Designing an antibody against a Bacillales DUF1871 protein

The target is a DUF1871 domain-containing protein from Bacillales, or possibly one domain of it: MEGSKMLNEKLREVINKWDPLGLGPGAYEVEVVDIIQAVHEIDDLKYLAKRIQFIYEFSFEESIPLPECQKVARRMLLLKETSPYAV

The starting binder is an antibody Fv with a heavy and a light chain: VH: QVQLVQSGAEVKKPGSSVKVSCKASGYTFKSHNIHWVRQAPGQGLEWMGIISPKSGYAYYNQRFKGRVTITADESTSTAYMELSSLRSEDTAVYYCARQGSGSQGLDYWGQGTLVTVSS VL: DIVMTQTPLSLSVTPGQPASISCRSSQSLLHSNGNTYLHWYLQKPGQSPQLLIYKVSNRFSGVPDRFSGSGSGTDFTLKISRVEAEDVGVYYCMQTLTTRHTFGQGTKLEIK

The site is mostly helical. One stretch of the target presents the aromatic F54, F58 and F60 among the charged K50, R51 and E57, with E61 in the adjoining loop. Another runs from A27, in a loop, through V30, E31 and D34. At the start, heavy CDR-H2 faces K50, R51 and F54, and CDR-H3 reaches F58 and E61. Light CDR-L1 lies around V30 and E31, while CDR-L3 touches V30, F54 and F58.

Binder residues are marked heavy or light and numbered sequentially along each chain; unmarked residues are the target's. All structures and outcomes here are computed, so each verdict comes from a prediction and not from an assay. Each step edits the working design, the best so far, and is compared with it.

1. What happens with S to R at heavy position 103, in CDR-H3? The design is far more likely to bind, by the model. The serine hydrogen-bonds to E61 through both backbone and side chain, whereas the arginine lies against F58 and S59 and hydrogen-bonds to the S59 backbone. Its long stem and polar tip probably let it cover surface and bond at once. The edit enters the working design.

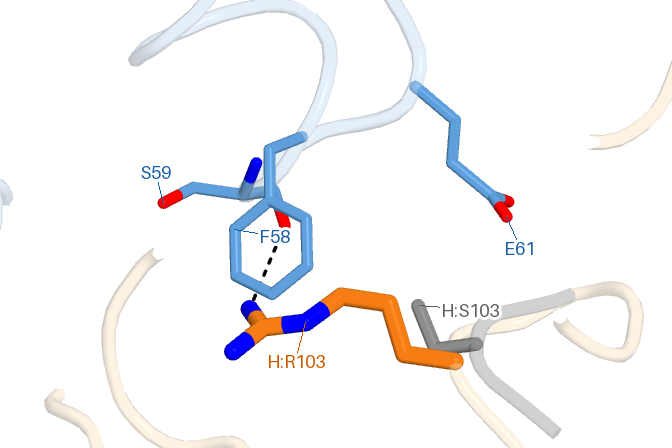
S to R at heavy position 103, with the old side chain gray, the new one orange, and target F58, S59 and E61 blue. The close-ups each come from a single predicted structure, whose polar contacts are dashed; a bond that most other predictions lack is treated as absent in the text.

2. How does Y to M at heavy position 57 fare alongside Q to V at heavy position 99? The pair brings a large predicted loss and is dropped. The methionine keeps the tyrosine's contacts with K50, R51 and F54 and adds Y47, but the shorter valine gives up the glutamine's contact with F58. That gap may matter, though the two effects cannot be separated.

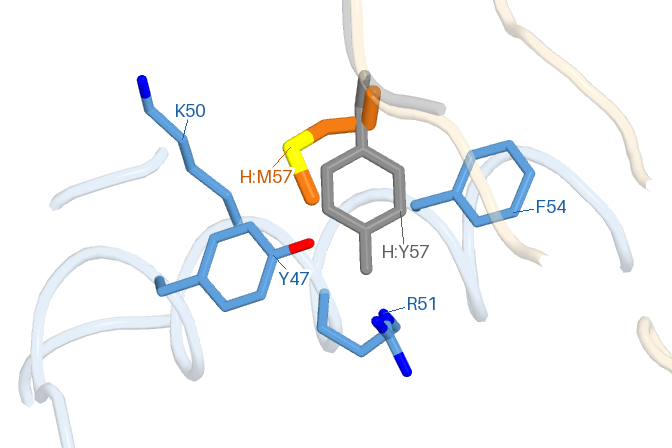
Y to M at heavy position 57, with target Y47, K50, R51 and F54.

3. What about T to P at light position 99, in CDR-L3? The prediction is about level, so threonine stays. Proline cannot make the threonine's hydrogen bond to R51, but it rests on the same F54 and F58 rings, which suggests that this bond is dispensable.

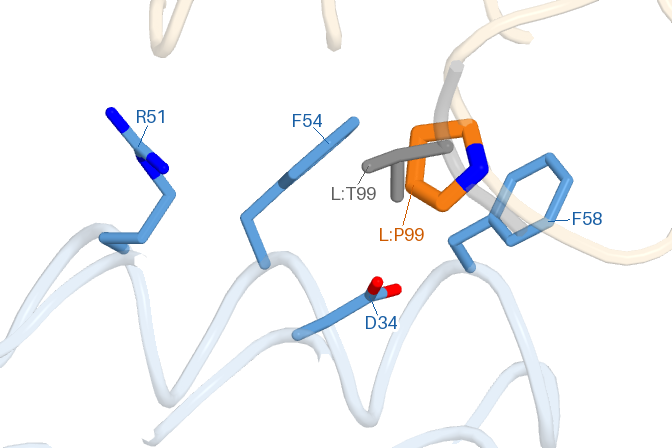
T to P at light position 99, with target R51, F54 and F58.

4. What does I to F at heavy position 50 do? By the model, the design is far less likely to bind. The isoleucine, in CDR-H2, fits against F54 and F58. With phenylalanine the complex cannot be placed reliably, so there are no new contacts to interpret. The ring may simply be too bulky, and isoleucine is retained.

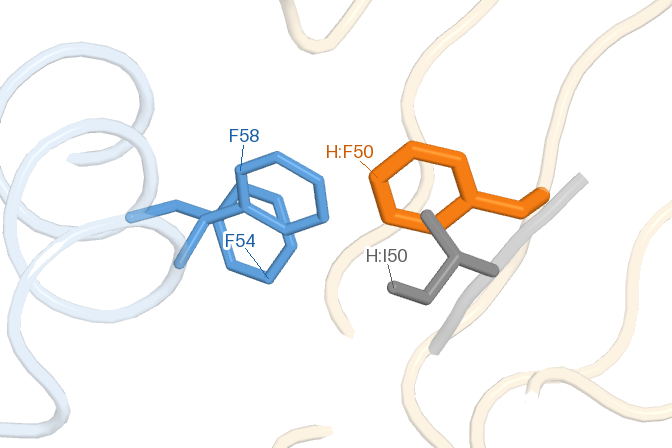
I to F at heavy position 50, with target F54 and F58.

5. Where does Y to H at heavy position 57 lead? It makes no clear predicted difference, and tyrosine remains. Histidine preserves the contacts with K50, R51 and F54, reaches Y47 and hydrogen-bonds to R51, while light T99 picks up I55. Added contacts do not necessarily make a better design.

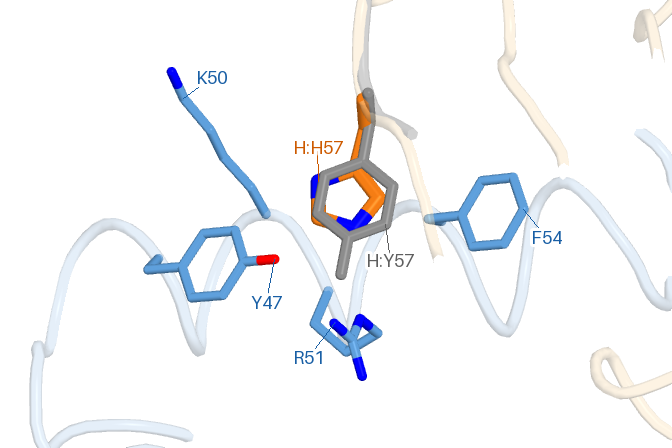
Y to H at heavy position 57, with target Y47, K50, R51 and F54.

6. How does the design take S to R at heavy position 52, in CDR-H2? The predicted loss is large, and the edit is discarded. Serine touches F54 and hydrogen-bonds to E57. Arginine forms a salt bridge with E57 but leaves F54, and heavy I50 loses F58. The charge pair apparently cannot make up for poorer packing on the two rings.

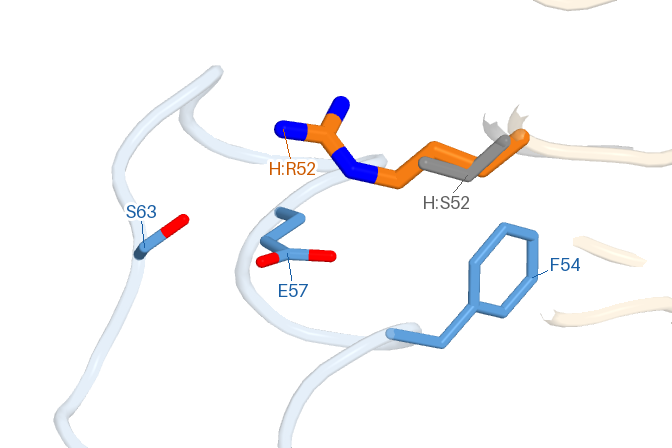
S to R at heavy position 52, with target F54, E57 and S63.

7. What follows from Q to M at heavy position 99 with G to P at heavy position 102? This CDR-H3 variant is less likely to bind, by the model, and is set aside. Methionine loses the glutamine's contact with F58. Proline, which lacks a backbone NH, only grazes E61 where glycine makes a backbone hydrogen bond. Either edit could be responsible, and new hydrogen bonds from heavy Y59 to R51 and from the heavy R103 backbone to E61 do not compensate.

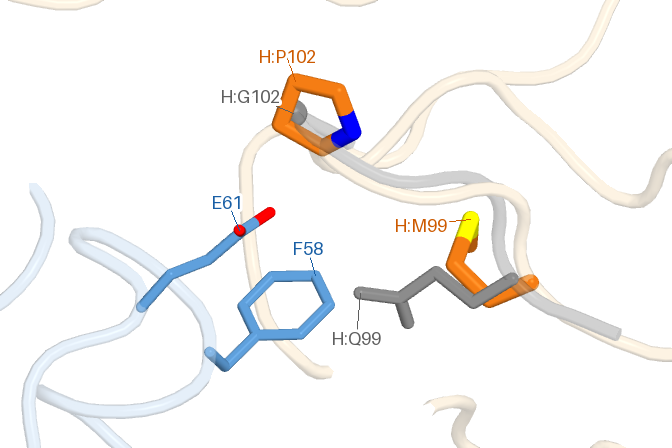
G to P at heavy position 102 and Q to M at heavy position 99, with target F58 and E61.

8. What about S to L at heavy position 55, in CDR-H2? It gives a predicted gain and joins the working design. Serine hardly reaches E57, while leucine settles against Q53, F54 and E57. The likely benefit is nonpolar contact, since even glutamine and glutamate have carbon stems that a leucine can cover.

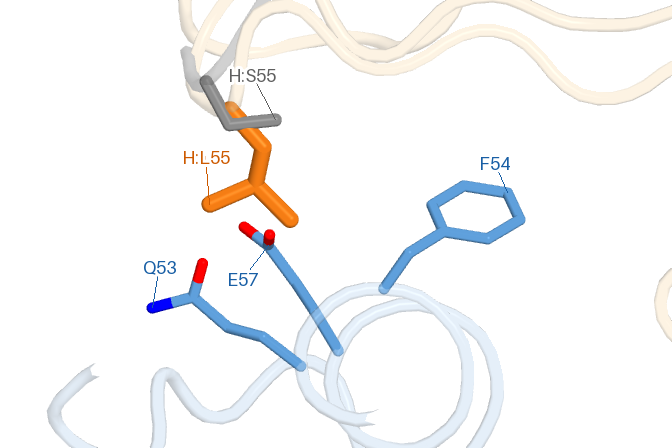
S to L at heavy position 55, with target Q53, F54 and E57.

9. How do T to G at light position 96 and T to P at light position 99 fare together? The design is more likely to bind, by the model, and both edits are carried forward. The contacts do not show why: light position 96 still skims F58, and light position 99 still meets F54 and F58. Proline alone is neutral in step 3, so the glycine or the pairing may help, perhaps by changing how CDR-L3 bends.

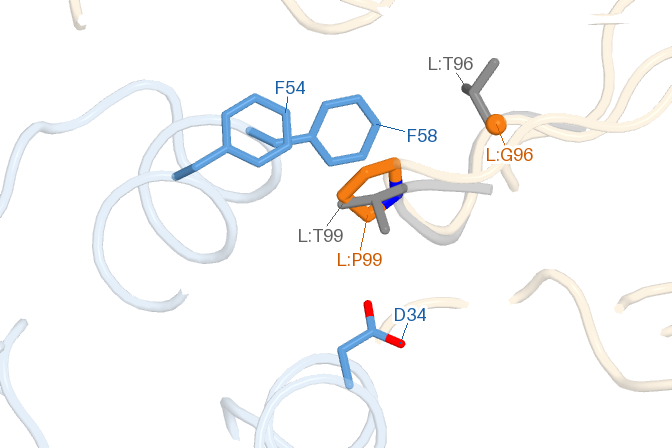
T to P at light position 99 and T to G at light position 96, with target D34, F54 and F58.

10. What comes of L to Y at heavy position 55 with H to S at light position 31? A large predicted loss leaves the working design as it is. Tyrosine keeps E57 and hydrogen-bonds to S63, but abandons the leucine's Q53 and F54. In CDR-L1, serine loses the histidine's contacts with V30 and F60 and its hydrogen bond to E31. Both edits uncover nonpolar surface, so both may contribute.

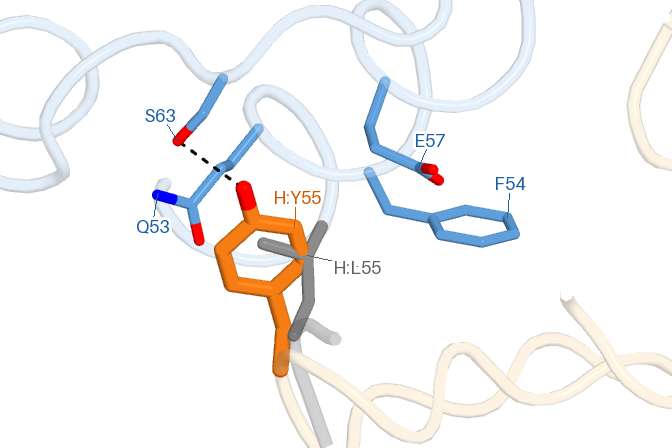
L to Y at heavy position 55, with target Q53, F54, E57 and S63.

11. What does S to T at heavy position 52 do? The prediction hardly moves, so serine stays. Threonine only brushes F54 and E57, where serine sits against F54, and heavy K54 gains a salt bridge to E57. An extra methyl group seems tolerable here, without being useful.

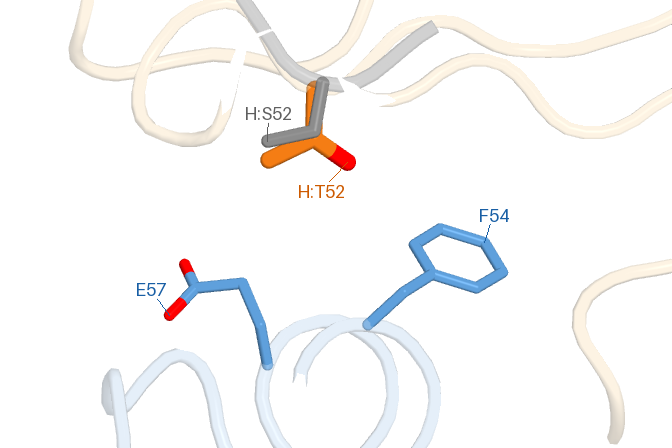
S to T at heavy position 52, with target F54 and E57.

12. What if L to G at heavy position 55 accompanies G to L at light position 96? The model makes this design far less likely to bind, and neither edit is kept. Heavy G55 has no side chain to cover Q53, F54 and E57. Light L96 now presses on F58, and heavy R103 bonds to the F58 backbone, but light H101 loses F58 and light T98 loses D34. The pair may remove bulk where it helps and add it where it displaces neighbours.

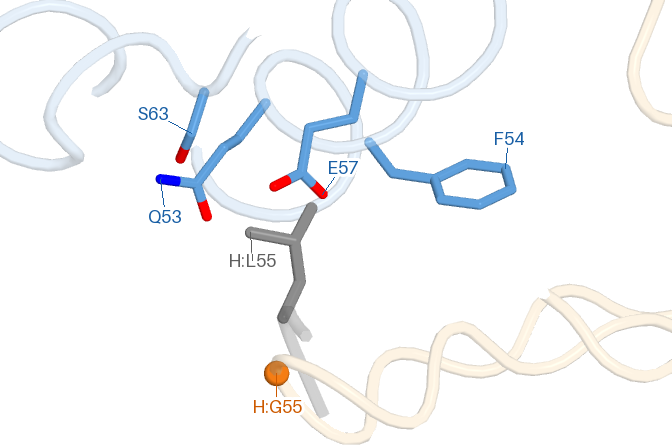
L to G at heavy position 55, with target Q53, F54 and E57.

13. How does Y to F at heavy position 57 fare? The predicted result is a draw, and tyrosine is retained. Phenylalanine still meets K50, R51 and F54 and adds Y47, although the hydrogen bond to R51 disappears and light T98 leaves D34. The hydroxyl therefore looks optional.

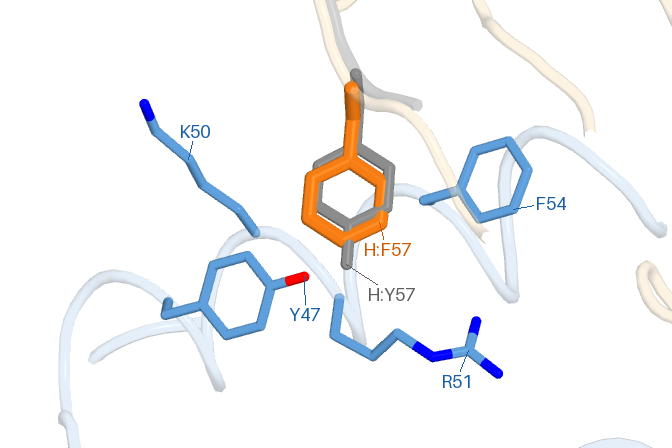
Y to F at heavy position 57, with target Y47, K50, R51 and F54.

14. What happens with H to Y at light position 31 plus G to V at light position 96? Together they cause a large predicted loss and are dropped. Tyrosine keeps the histidine's contact with V30 and hydrogen bond to E31, but not its contact with F60. Valine, like glycine, scarcely meets F58, and heavy R103 loses both its packing and its bond at S59. Looser contact around S59 and F60 is a plausible cause, though it cannot be assigned to one edit.

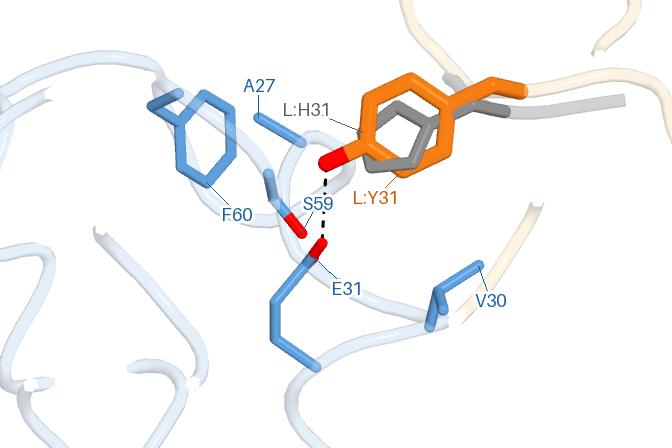
H to Y at light position 31, with target V30, E31, S59 and F60.

15. Where do L to H at heavy position 55 and R to Y at heavy position 103 lead? Binding is far less likely, by the model, so both are rejected. Histidine hydrogen-bonds to E57 but leaves Q53 and F54. Tyrosine trades the arginine's hold on F58 and S59 for a faint touch on E61. Heavy K54 gains a salt bridge to E57, and heavy Y59 bonds to D34 as light T98 leaves it. These polar links seem poor substitutes for covering the rings.

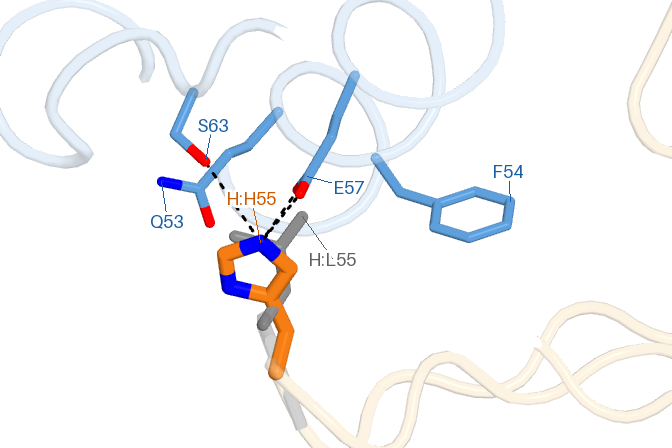
L to H at heavy position 55, with target Q53, F54 and E57.

16. What about Y to H at heavy position 57 with G to Y at heavy position 102? There is no clear predicted gain or loss, and the working design stands. Histidine keeps the old contacts, including the bond to R51, and adds Y47, while heavy Y59 loses F54. Heavy Y102 preserves the backbone hydrogen bond to E61. Taken with step 7, this suggests that the backbone matters more there than the side chain.

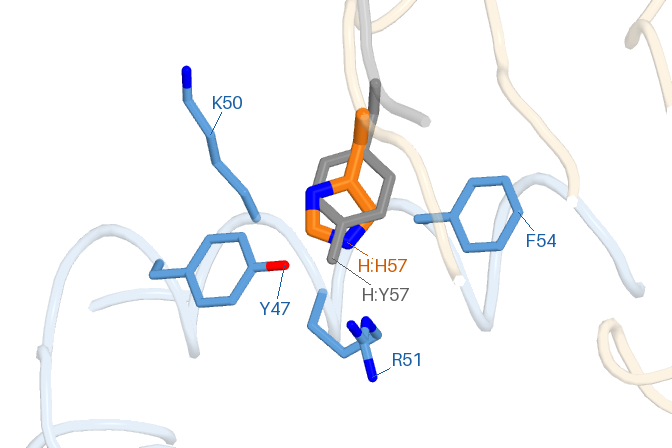
Y to H at heavy position 57, with target Y47, K50, R51 and F54.

17. How does the design take S to G at heavy position 52 with Y to R at heavy position 59? It suffers a large predicted loss, and the edits are discarded. Glycine retains only a trace of the serine's contact with F54. Arginine forms a salt bridge with D34, which light T98 loses, but it gives up the tyrosine's contact with F54 and puts a positive charge beside R51. Repulsion and lost packing may both count.

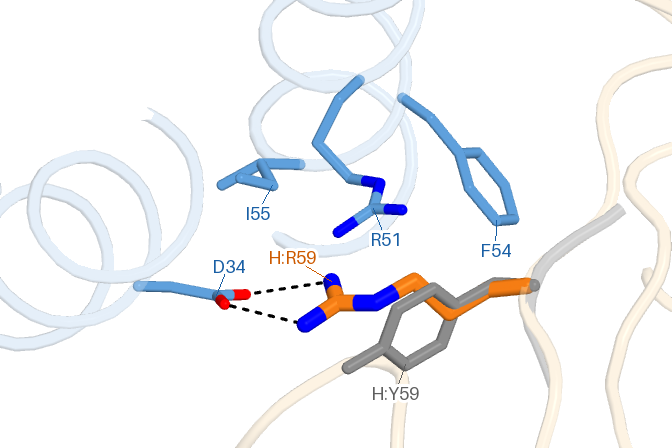
Y to R at heavy position 59, with target D34, R51, F54 and I55.

18. What comes of G to V at light position 96 with P to Q at light position 99? The design is less likely to bind, by the model, so glycine and proline stay. Valine remains at the fringe of F58. Glutamine keeps F54 and F58 and hydrogen-bonds to R51, while heavy Y57 loses its own bond to R51. Such similar contacts explain little, and loop shape may be involved.

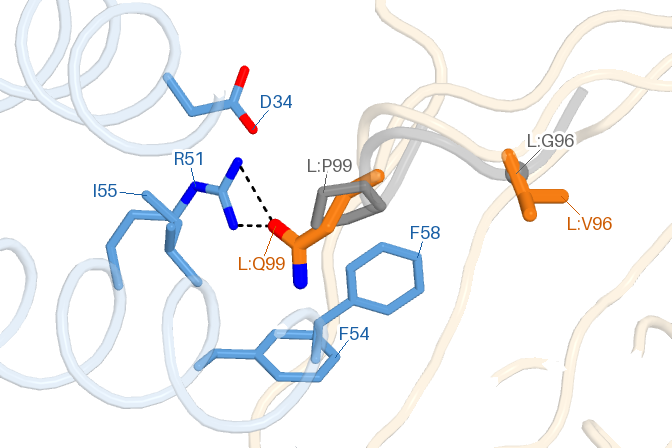
P to Q at light position 99 and G to V at light position 96, with target R51, F54 and F58.

The best design overall is the one from step 9, carrying heavy L55 and R103 with light G96 and P99. By the model, it is far more likely to bind than the start, and its interface is predicted with confidence.

Its sequence is: VH: QVQLVQSGAEVKKPGSSVKVSCKASGYTFKSHNIHWVRQAPGQGLEWMGIISPKLGYAYYNQRFKGRVTITADESTSTAYMELSSLRSEDTAVYYCARQGSGRQGLDYWGQGTLVTVSS VL: DIVMTQTPLSLSVTPGQPASISCRSSQSLLHSNGNTYLHWYLQKPGQSPQLLIYKVSNRFSGVPDRFSGSGSGTDFTLKISRVEAEDVGVYYCMQGLTPRHTFGQGTKLEIK

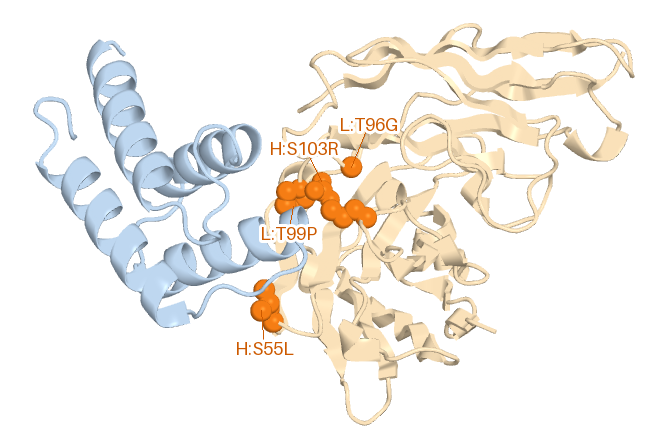
The whole final complex, with the target pale blue, the binder pale orange and the side chains that differ from the start as orange spheres.

For this target, the predictions favor close coverage of F54 and F58, edged with hydrogen bonds. The clearest evidence supports arginine at heavy position 103, reaching F58 and the S59 backbone, and leucine at heavy position 55, lying across Q53, F54 and E57. They also favor keeping the aliphatic heavy I50 and a small serine or threonine at heavy position 52.

Evidence from paired edits is less direct, but supports light G96 with light P99, light H31 against V30, E31 and F60, and heavy Y59 against R51 and F54. Heavy position 57 accepts tyrosine, phenylalanine or histidine about equally, and heavy position 102 appears mainly to need a backbone that can bond to E61.

The predictions argue against extra bulk at heavy position 50, a long side chain at heavy position 52 and, more tentatively, large side chains at light position 96 or positive charge beside R51. Above all, they disfavor giving up contact with the target's aromatic rings in exchange for a salt bridge or hydrogen bond.